Mutating a minibinder against a tail assembly chaperone

The target is a tail assembly chaperone from Micrococcaceae.

Target sequence: MPVSKSRKGGRSTKKQYSFVKFEFEGFNDPFELPSFEQMPIGIIEAMEKGNISKIVGWLDSAGVDKSTLDDFRELSQEEVMPFTEAWGNGQPVGLGNSES

Starting binder sequence: MSEEEREKAKEKARKMVLDRLAEVIASGEYKDLKKVYQFIFQVAAILAPVGLDEEAKEIVRYVLYLYYNQ

Co-folded model of the target and the binder:
Amino acid sequence: MPVSKSRKGGRSTKKQYSFVKFEFEGFNDPFELPSFEQMPIGIIEAMEKGNISKIVGWLDSAGVDKSTLDDFRELSQEEVMPFTEAWGNGQPVGLGNSES
Amino acid sequence: MSEEEREKAKEKARKMVLDRLAEVIASGEYKDLKKVYQFIFQVAAILAPVGLDEEAKEIVRYVLYLYYNQ
């Protein structure tokens, strides 16, 4: 049985990301970034092809503020490993609401 | 930049990534999607700038294979 459906595409509502917070040596302010497991498949595909510029676009679209993105862009190659370790161990931010 | 300097940068990047891959395998981190995504970012961020895109693709595919076949 053939099925053909017209599609609108895209999300029906804006995706909300869960953020983690961590400090990293050499920067004045902590980083607040979406947790790794929320990375869209399209970004994984881009990185598989070596297109790392898509990661900054994702962080921006997820709501990372400009000053944090500026700090992220300053990372050196030697800092990638310790930075991503800190990122992966970051503390969840602000999803709890004790009033509820 | 000289060809010697370029090759040295590539070898440094390879060592960083392969050492990390060995840790991911030995620790069982490849069984955790968050750790897999973390590793994929590390591979891309370290190898792509030095022109090792094909090696990056192979390593990323391998860790994804490990995750999906656990």

All structures and outcomes described here are computed predictions that have not been verified by measurement.

The first trial makes the binder mutation Ile46→Ala in helix 2, where the isoleucine rests against target Gln77, Val80 and Met81. The sequence containing it is predicted to bind far more loosely than the starting design, which remains the baseline, the best design so far. The variant cannot be placed on the target with confidence, probably because a methyl group is too small to cover this largely nonpolar patch.

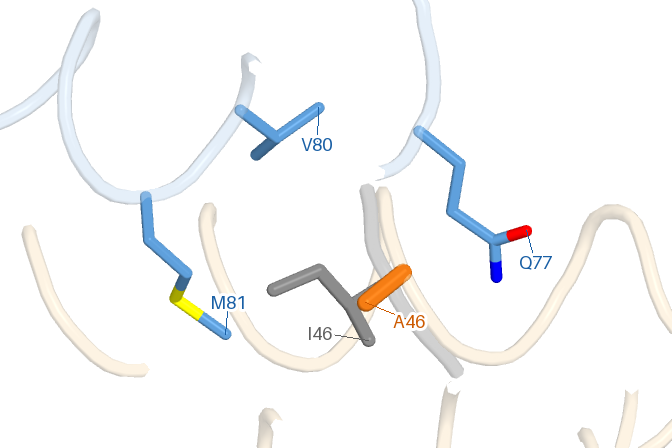
Ile46→Ala, with the old side chain in gray, the new one in orange, and target Gln77, Val80 and Met81 in blue. Throughout, dashed lines are the polar contacts of just the one model drawn; a bond that most other predictions lack is treated as absent in the text.

Next, Gln42→Glu changes a helix 2 residue that touches target Val80, Met81 and Thr84 and hydrogen bonds to the threonine. This mutation strengthens the modelled interaction and joins the baseline. Glutamate keeps the same neighbors but loses the hydrogen bond. Its negative charge may help, though the contacts do not show how.

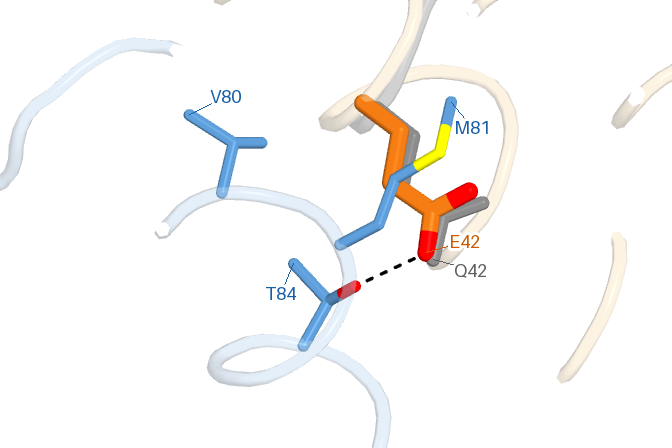
Gln42→Glu beside target Val80, Met81 and Thr84.

The third trial pairs Phe41→Met with Ala44→Lys, also in helix 2. The phenylalanine sits among target Phe36, Met47, Ile55, Phe72, Thr84 and Trp87, and the alanine touches target Met47. Should both mutations be made, recognition is expected to deteriorate sharply. No reliable bound structure emerges. Either removing the ring or bringing a charge to this greasy surface could be responsible.

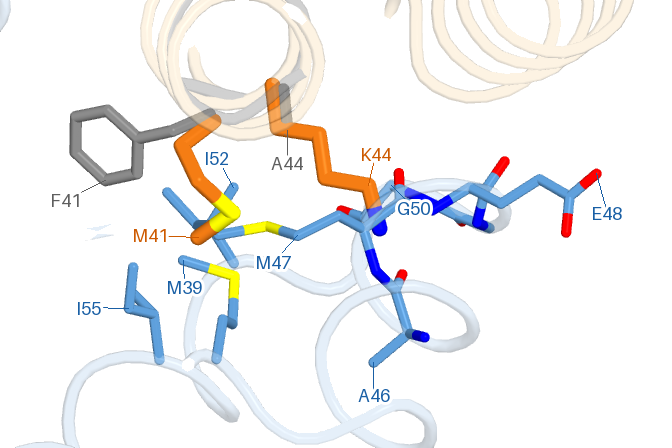
Phe41→Met and Ala44→Lys laid onto the earlier design's pose, near target Met47, Ile52 and Ile55.

Tyr37→Met and Phe41→Leu together replace that ring and the tyrosine one turn away, which lies against target Phe36, Glu37, Met39 and Ile44. Predicted binding deteriorates greatly versus the baseline. Methionine keeps the tyrosine's partners, while leucine gains target Met39 but loses Phe72 and Thr84. Hydrophobicity alone seems insufficient at one or both positions.

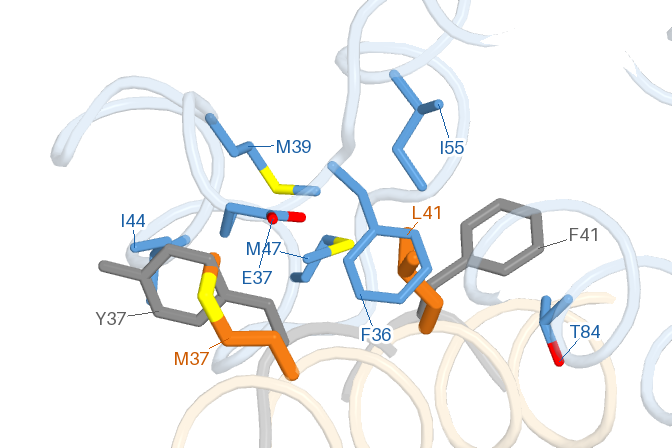
Tyr37→Met and Phe41→Leu among target Phe36, Met39, Ile44 and Ile55.

Tyr37→Val changes only the tyrosine, with those same target neighbors. Compared with the baseline, it is predicted to reduce affinity greatly. Valine retains target Met39 and Ile44 but no longer reaches Phe36 or Glu37, suggesting that a large side chain is needed to span this surface.

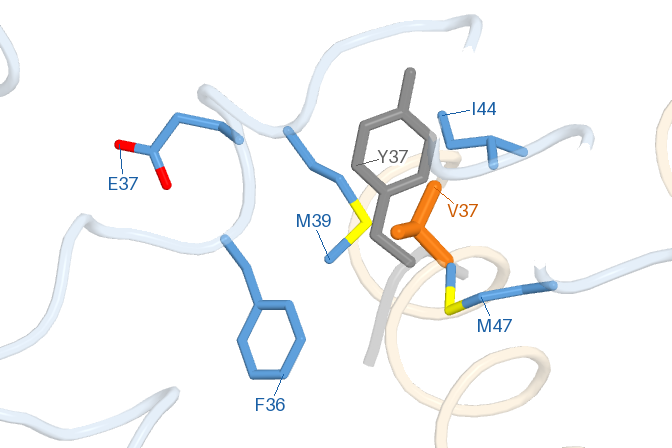
Tyr37→Val with target Phe36, Glu37, Met39 and Ile44.

The sixth trial combines Phe41→Leu in the hydrophobic pocket with Lys57→Val in helix 3, where the lysine touches target Lys49. Given these mutations, the variant is expected to fall far short of the baseline in binding. Valine meets target Glu48 instead, and leucine picks up target Met39 while losing Met47, Phe72 and Thr84. Poorer filling of the pocket is a plausible cause, although neither mutation is tested alone.

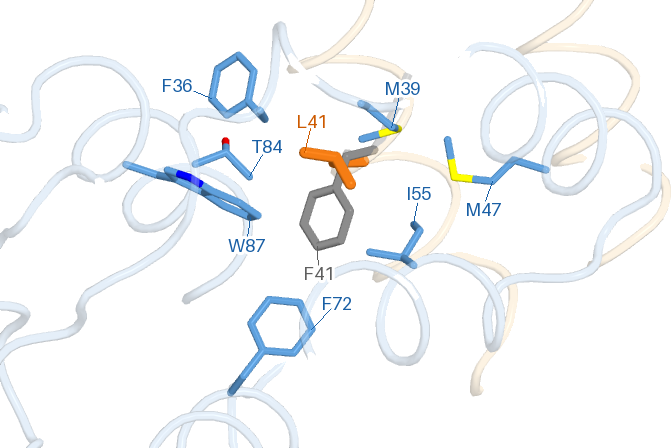
Phe41→Leu among target Phe36, Ile55, Phe72 and Trp87.

Phe41→Tyr and Ile46→Val alter the pocket residue and the isoleucine lying over target Gln77, Val80 and Met81. The sequence containing both is computed to bind more loosely than the baseline. Tyrosine preserves the ring's contacts, whereas valine loses target Met81. The cost may come from burying a hydroxyl, from shortening the isoleucine, or from both.

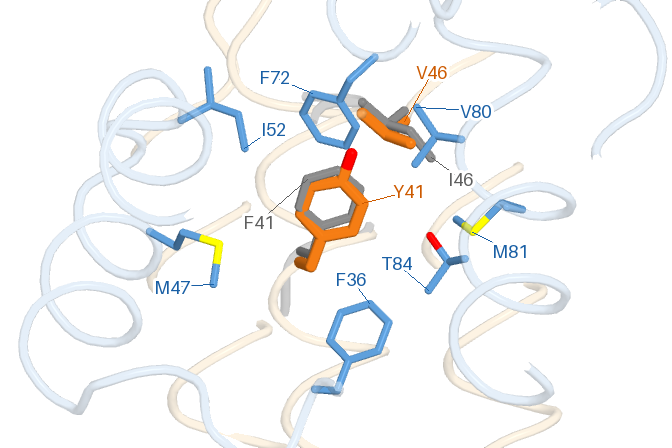
Phe41→Tyr and Ile46→Val with target Phe36, Phe72, Val80 and Met81.

The eighth trial introduces Gln38→Met and Ala45→Met in helix 2. The glutamine contacts target Phe36 and Thr84, and the alanine target Val80. The pair strengthens the predicted interaction, and both are carried forward. The old contacts persist, while binder Met38 adds target Gly88 and binder Met45 adds target Phe72. Flexible nonpolar chains probably fill space on either side of binder Phe41, but their separate contributions are unknown.

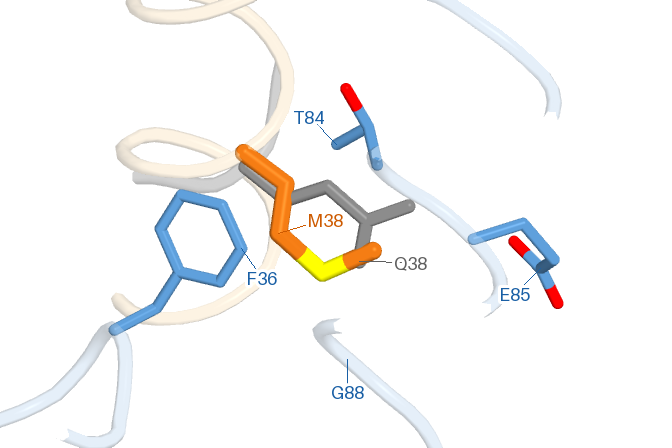
Gln38→Met near target Phe36, Thr84, Glu85 and Gly88.

Ile40→Leu rearranges a helix 2 side chain that leans on target Met47. With this change, recognition is predicted to improve, and the variant becomes the baseline. Leucine touches the same methionine. Elsewhere, binder Lys34 gains contact with target Glu37, binder Phe41 leaves target Thr84, and binder Ile46 loses its backbone hydrogen bond to target Gln77. These shifts offer no clear explanation, but leucine branches farther from the backbone and may suit the helix better.

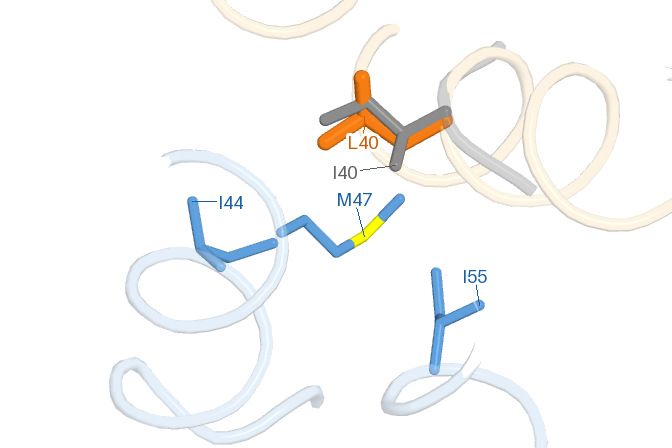
Ile40→Leu beside target Ile44, Met47 and Ile55.

Ala44→Ile enlarges a residue that, in this baseline, touches target Ile52. Modelled binding deteriorates. The isoleucine adds target Met47, but helix 3 loses contacts, including the hydrogen bond from binder Arg61 to the backbone of target Glu48. Extra bulk here may disturb how that helix sits.

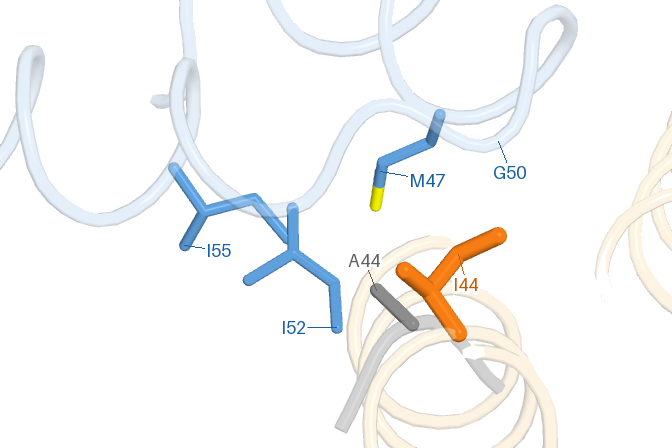
Ala44→Ile near target Met47, Gly50, Ile52 and Ile55.

The eleventh trial couples Ala44→Phe, beside target Ile52, with Asp53→Ser, at a helix 3 residue that only grazes target Gly50 and Ile52. The pair is predicted to reduce affinity relative to the baseline. Phenylalanine meets target Met47 and Glu48 in place of Ile52, serine brushes target Gly50, and binder Leu40 loses target Met47. The ring may crowd its neighbors, though the serine could also contribute.

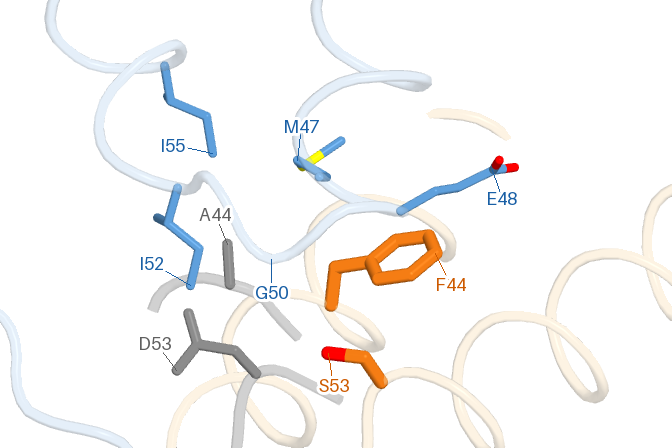
Ala44→Phe and Asp53→Ser with target Met47, Glu48, Gly50 and Ile52.

Glu42→Asp shortens the acidic side chain next to target Val80, Met81 and Thr84. The variant is expected to roughly equal the baseline in binding, so glutamate stays. Aspartate gives up target Val80 and hydrogen bonds to Thr84. The similar showing of the two acids suggests that charge matters more here than length.

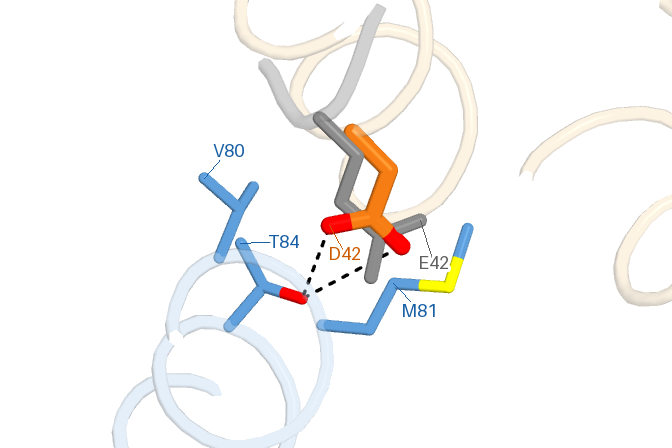
Glu42→Asp beside target Val80, Met81 and Thr84.

In helix 1, Arg20→Leu replaces an arginine resting on target Met81. The resulting sequence is predicted to bind more loosely than the baseline. Leucine keeps that contact, while binder Ala44 and Ala56 lose target Ile52. The arginine's length or charge may help position the binder, but the local contacts leave the cause open.

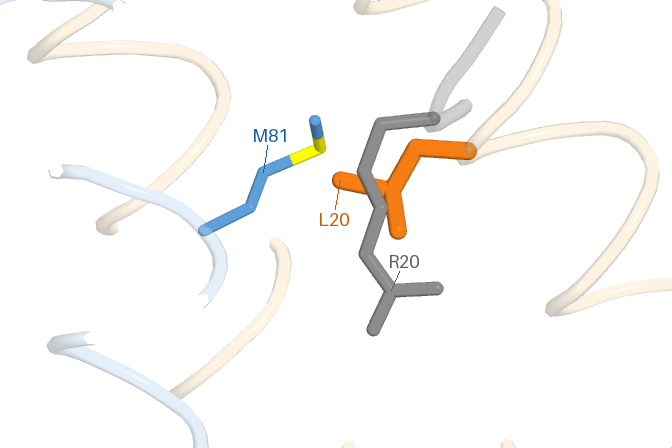
Arg20→Leu next to target Met81.

Leu40→Ile and Glu42→Gln restore two starting residues, the first against target Met47 and the second against target Val80, Met81 and Thr84. Together they greatly weaken the computed interaction compared with the baseline. Isoleucine adds target Ile44 and glutamine regains its hydrogen bond to target Thr84, so added contacts need not mean a better design. The result agrees with the earlier single mutations at these positions.

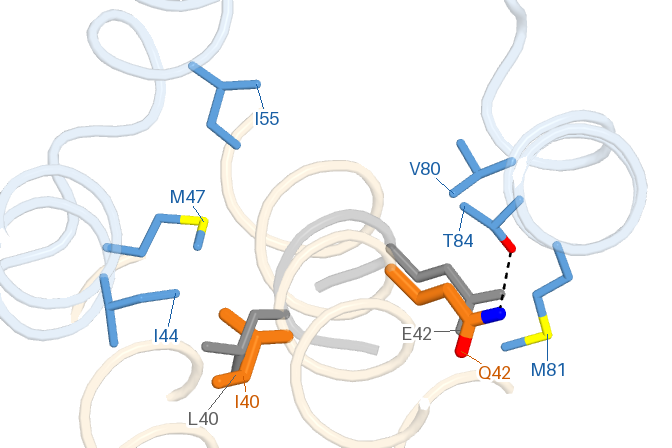
Leu40→Ile and Glu42→Gln with target Ile44, Met47, Met81 and Thr84.

Ala44→Tyr puts a phenol ring in place of the methyl group beside target Ile52. Should it be made, recognition is expected to fall well below the baseline. Tyrosine touches target Gly50 and Ile52, but binder Ala56, Lys57 and Val60 lose target Ile52, Glu48 and Met47, respectively. As with the other large replacements here, the likely problem is a lack of room.

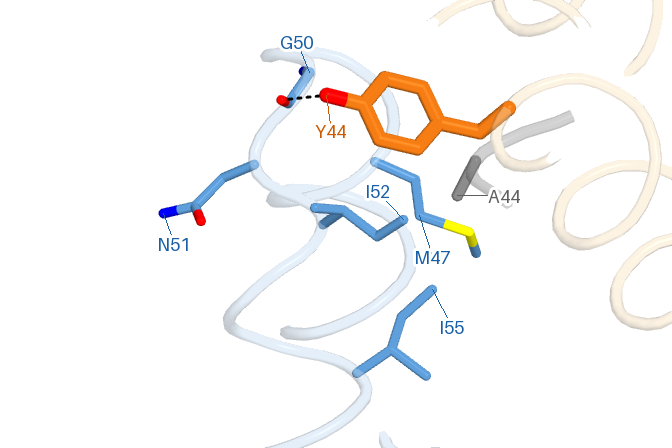
Ala44→Tyr near target Met47, Gly50 and Ile52.

Leu40→Met exchanges the leucine on target Met47 for an unbranched chain. Predicted binding holds about steady, and the baseline keeps leucine. Methionine reaches target Ile44 as well as Met47, while contacts around target Ile52 rearrange. Like leucine, it lacks isoleucine's branch next to the backbone, which may be why it is tolerated.

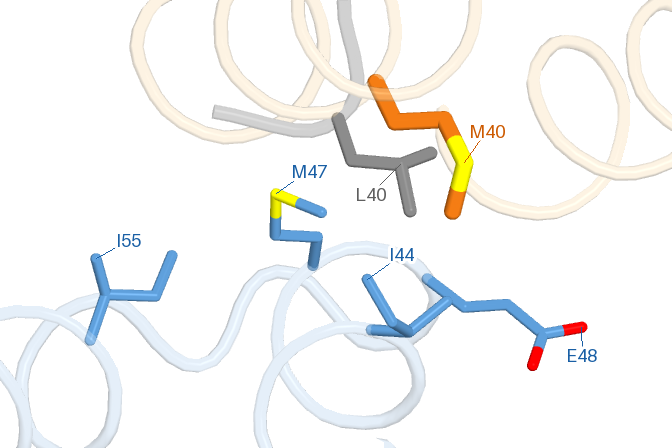
Leu40→Met beside target Ile44, Met47, Glu48 and Ile55.

Phe41→Gly removes the side chain now enclosed by target Phe36, Ile55, Phe72 and Trp87. Compared with the baseline, it is predicted to reduce affinity greatly. Glycine makes only glancing contact with target Phe36 and Ile55. It probably leaves the pocket empty and may also loosen the helix.

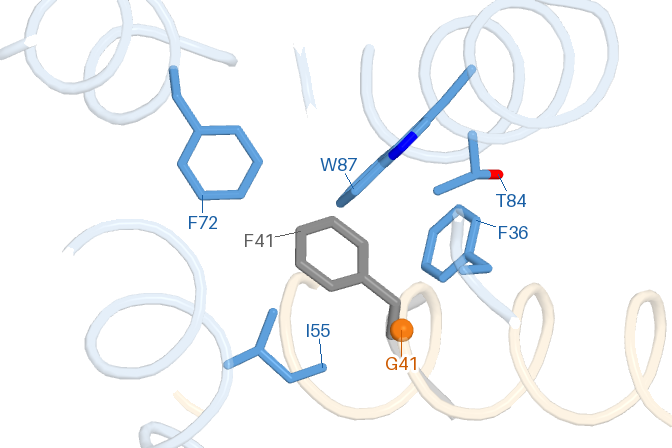
Phe41→Gly among target Phe36, Ile55, Phe72 and Trp87.

The best design overall is the baseline reached in the ninth trial, carrying Gln38→Met, Ile40→Leu, Gln42→Glu and Ala45→Met. It is predicted to bind far better than the starting design, and its interface is modelled with confidence.

Final binder sequence: MSEEEREKAKEKARKMVLDRLAEVIASGEYKDLKKVYMFLFEVAMILAPVGLDEEAKEIVRYVLYLYYNQ

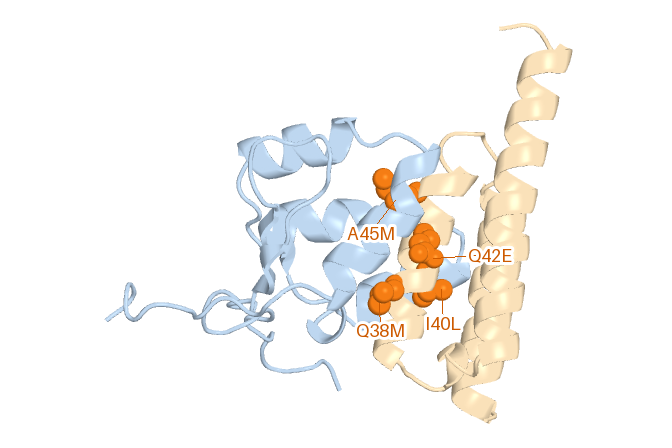
The final complex, with the target in pale blue, the binder in pale orange and the side chains that differ from the start as orange spheres.

Against this target, the predictions favor a largely hydrophobic face on binder helix 2. At its center, Phe41 fills the pocket formed by target Phe36, Ile55, Phe72 and Trp87. To either side, binder Tyr37 spans target Phe36, Met39 and Ile44, and binder Ile46 covers target Gln77, Val80 and Met81. Around these anchors, the favored binder residues are methionines at 38 and 45, tested only as a pair, leucine or methionine at 40, an acid at 42, and arginine rather than leucine at 20. The predictions argue against shrinking the anchors, returning to isoleucine at 40, or enlarging binder Ala44, whose small size appears to let helix 3 settle against the target.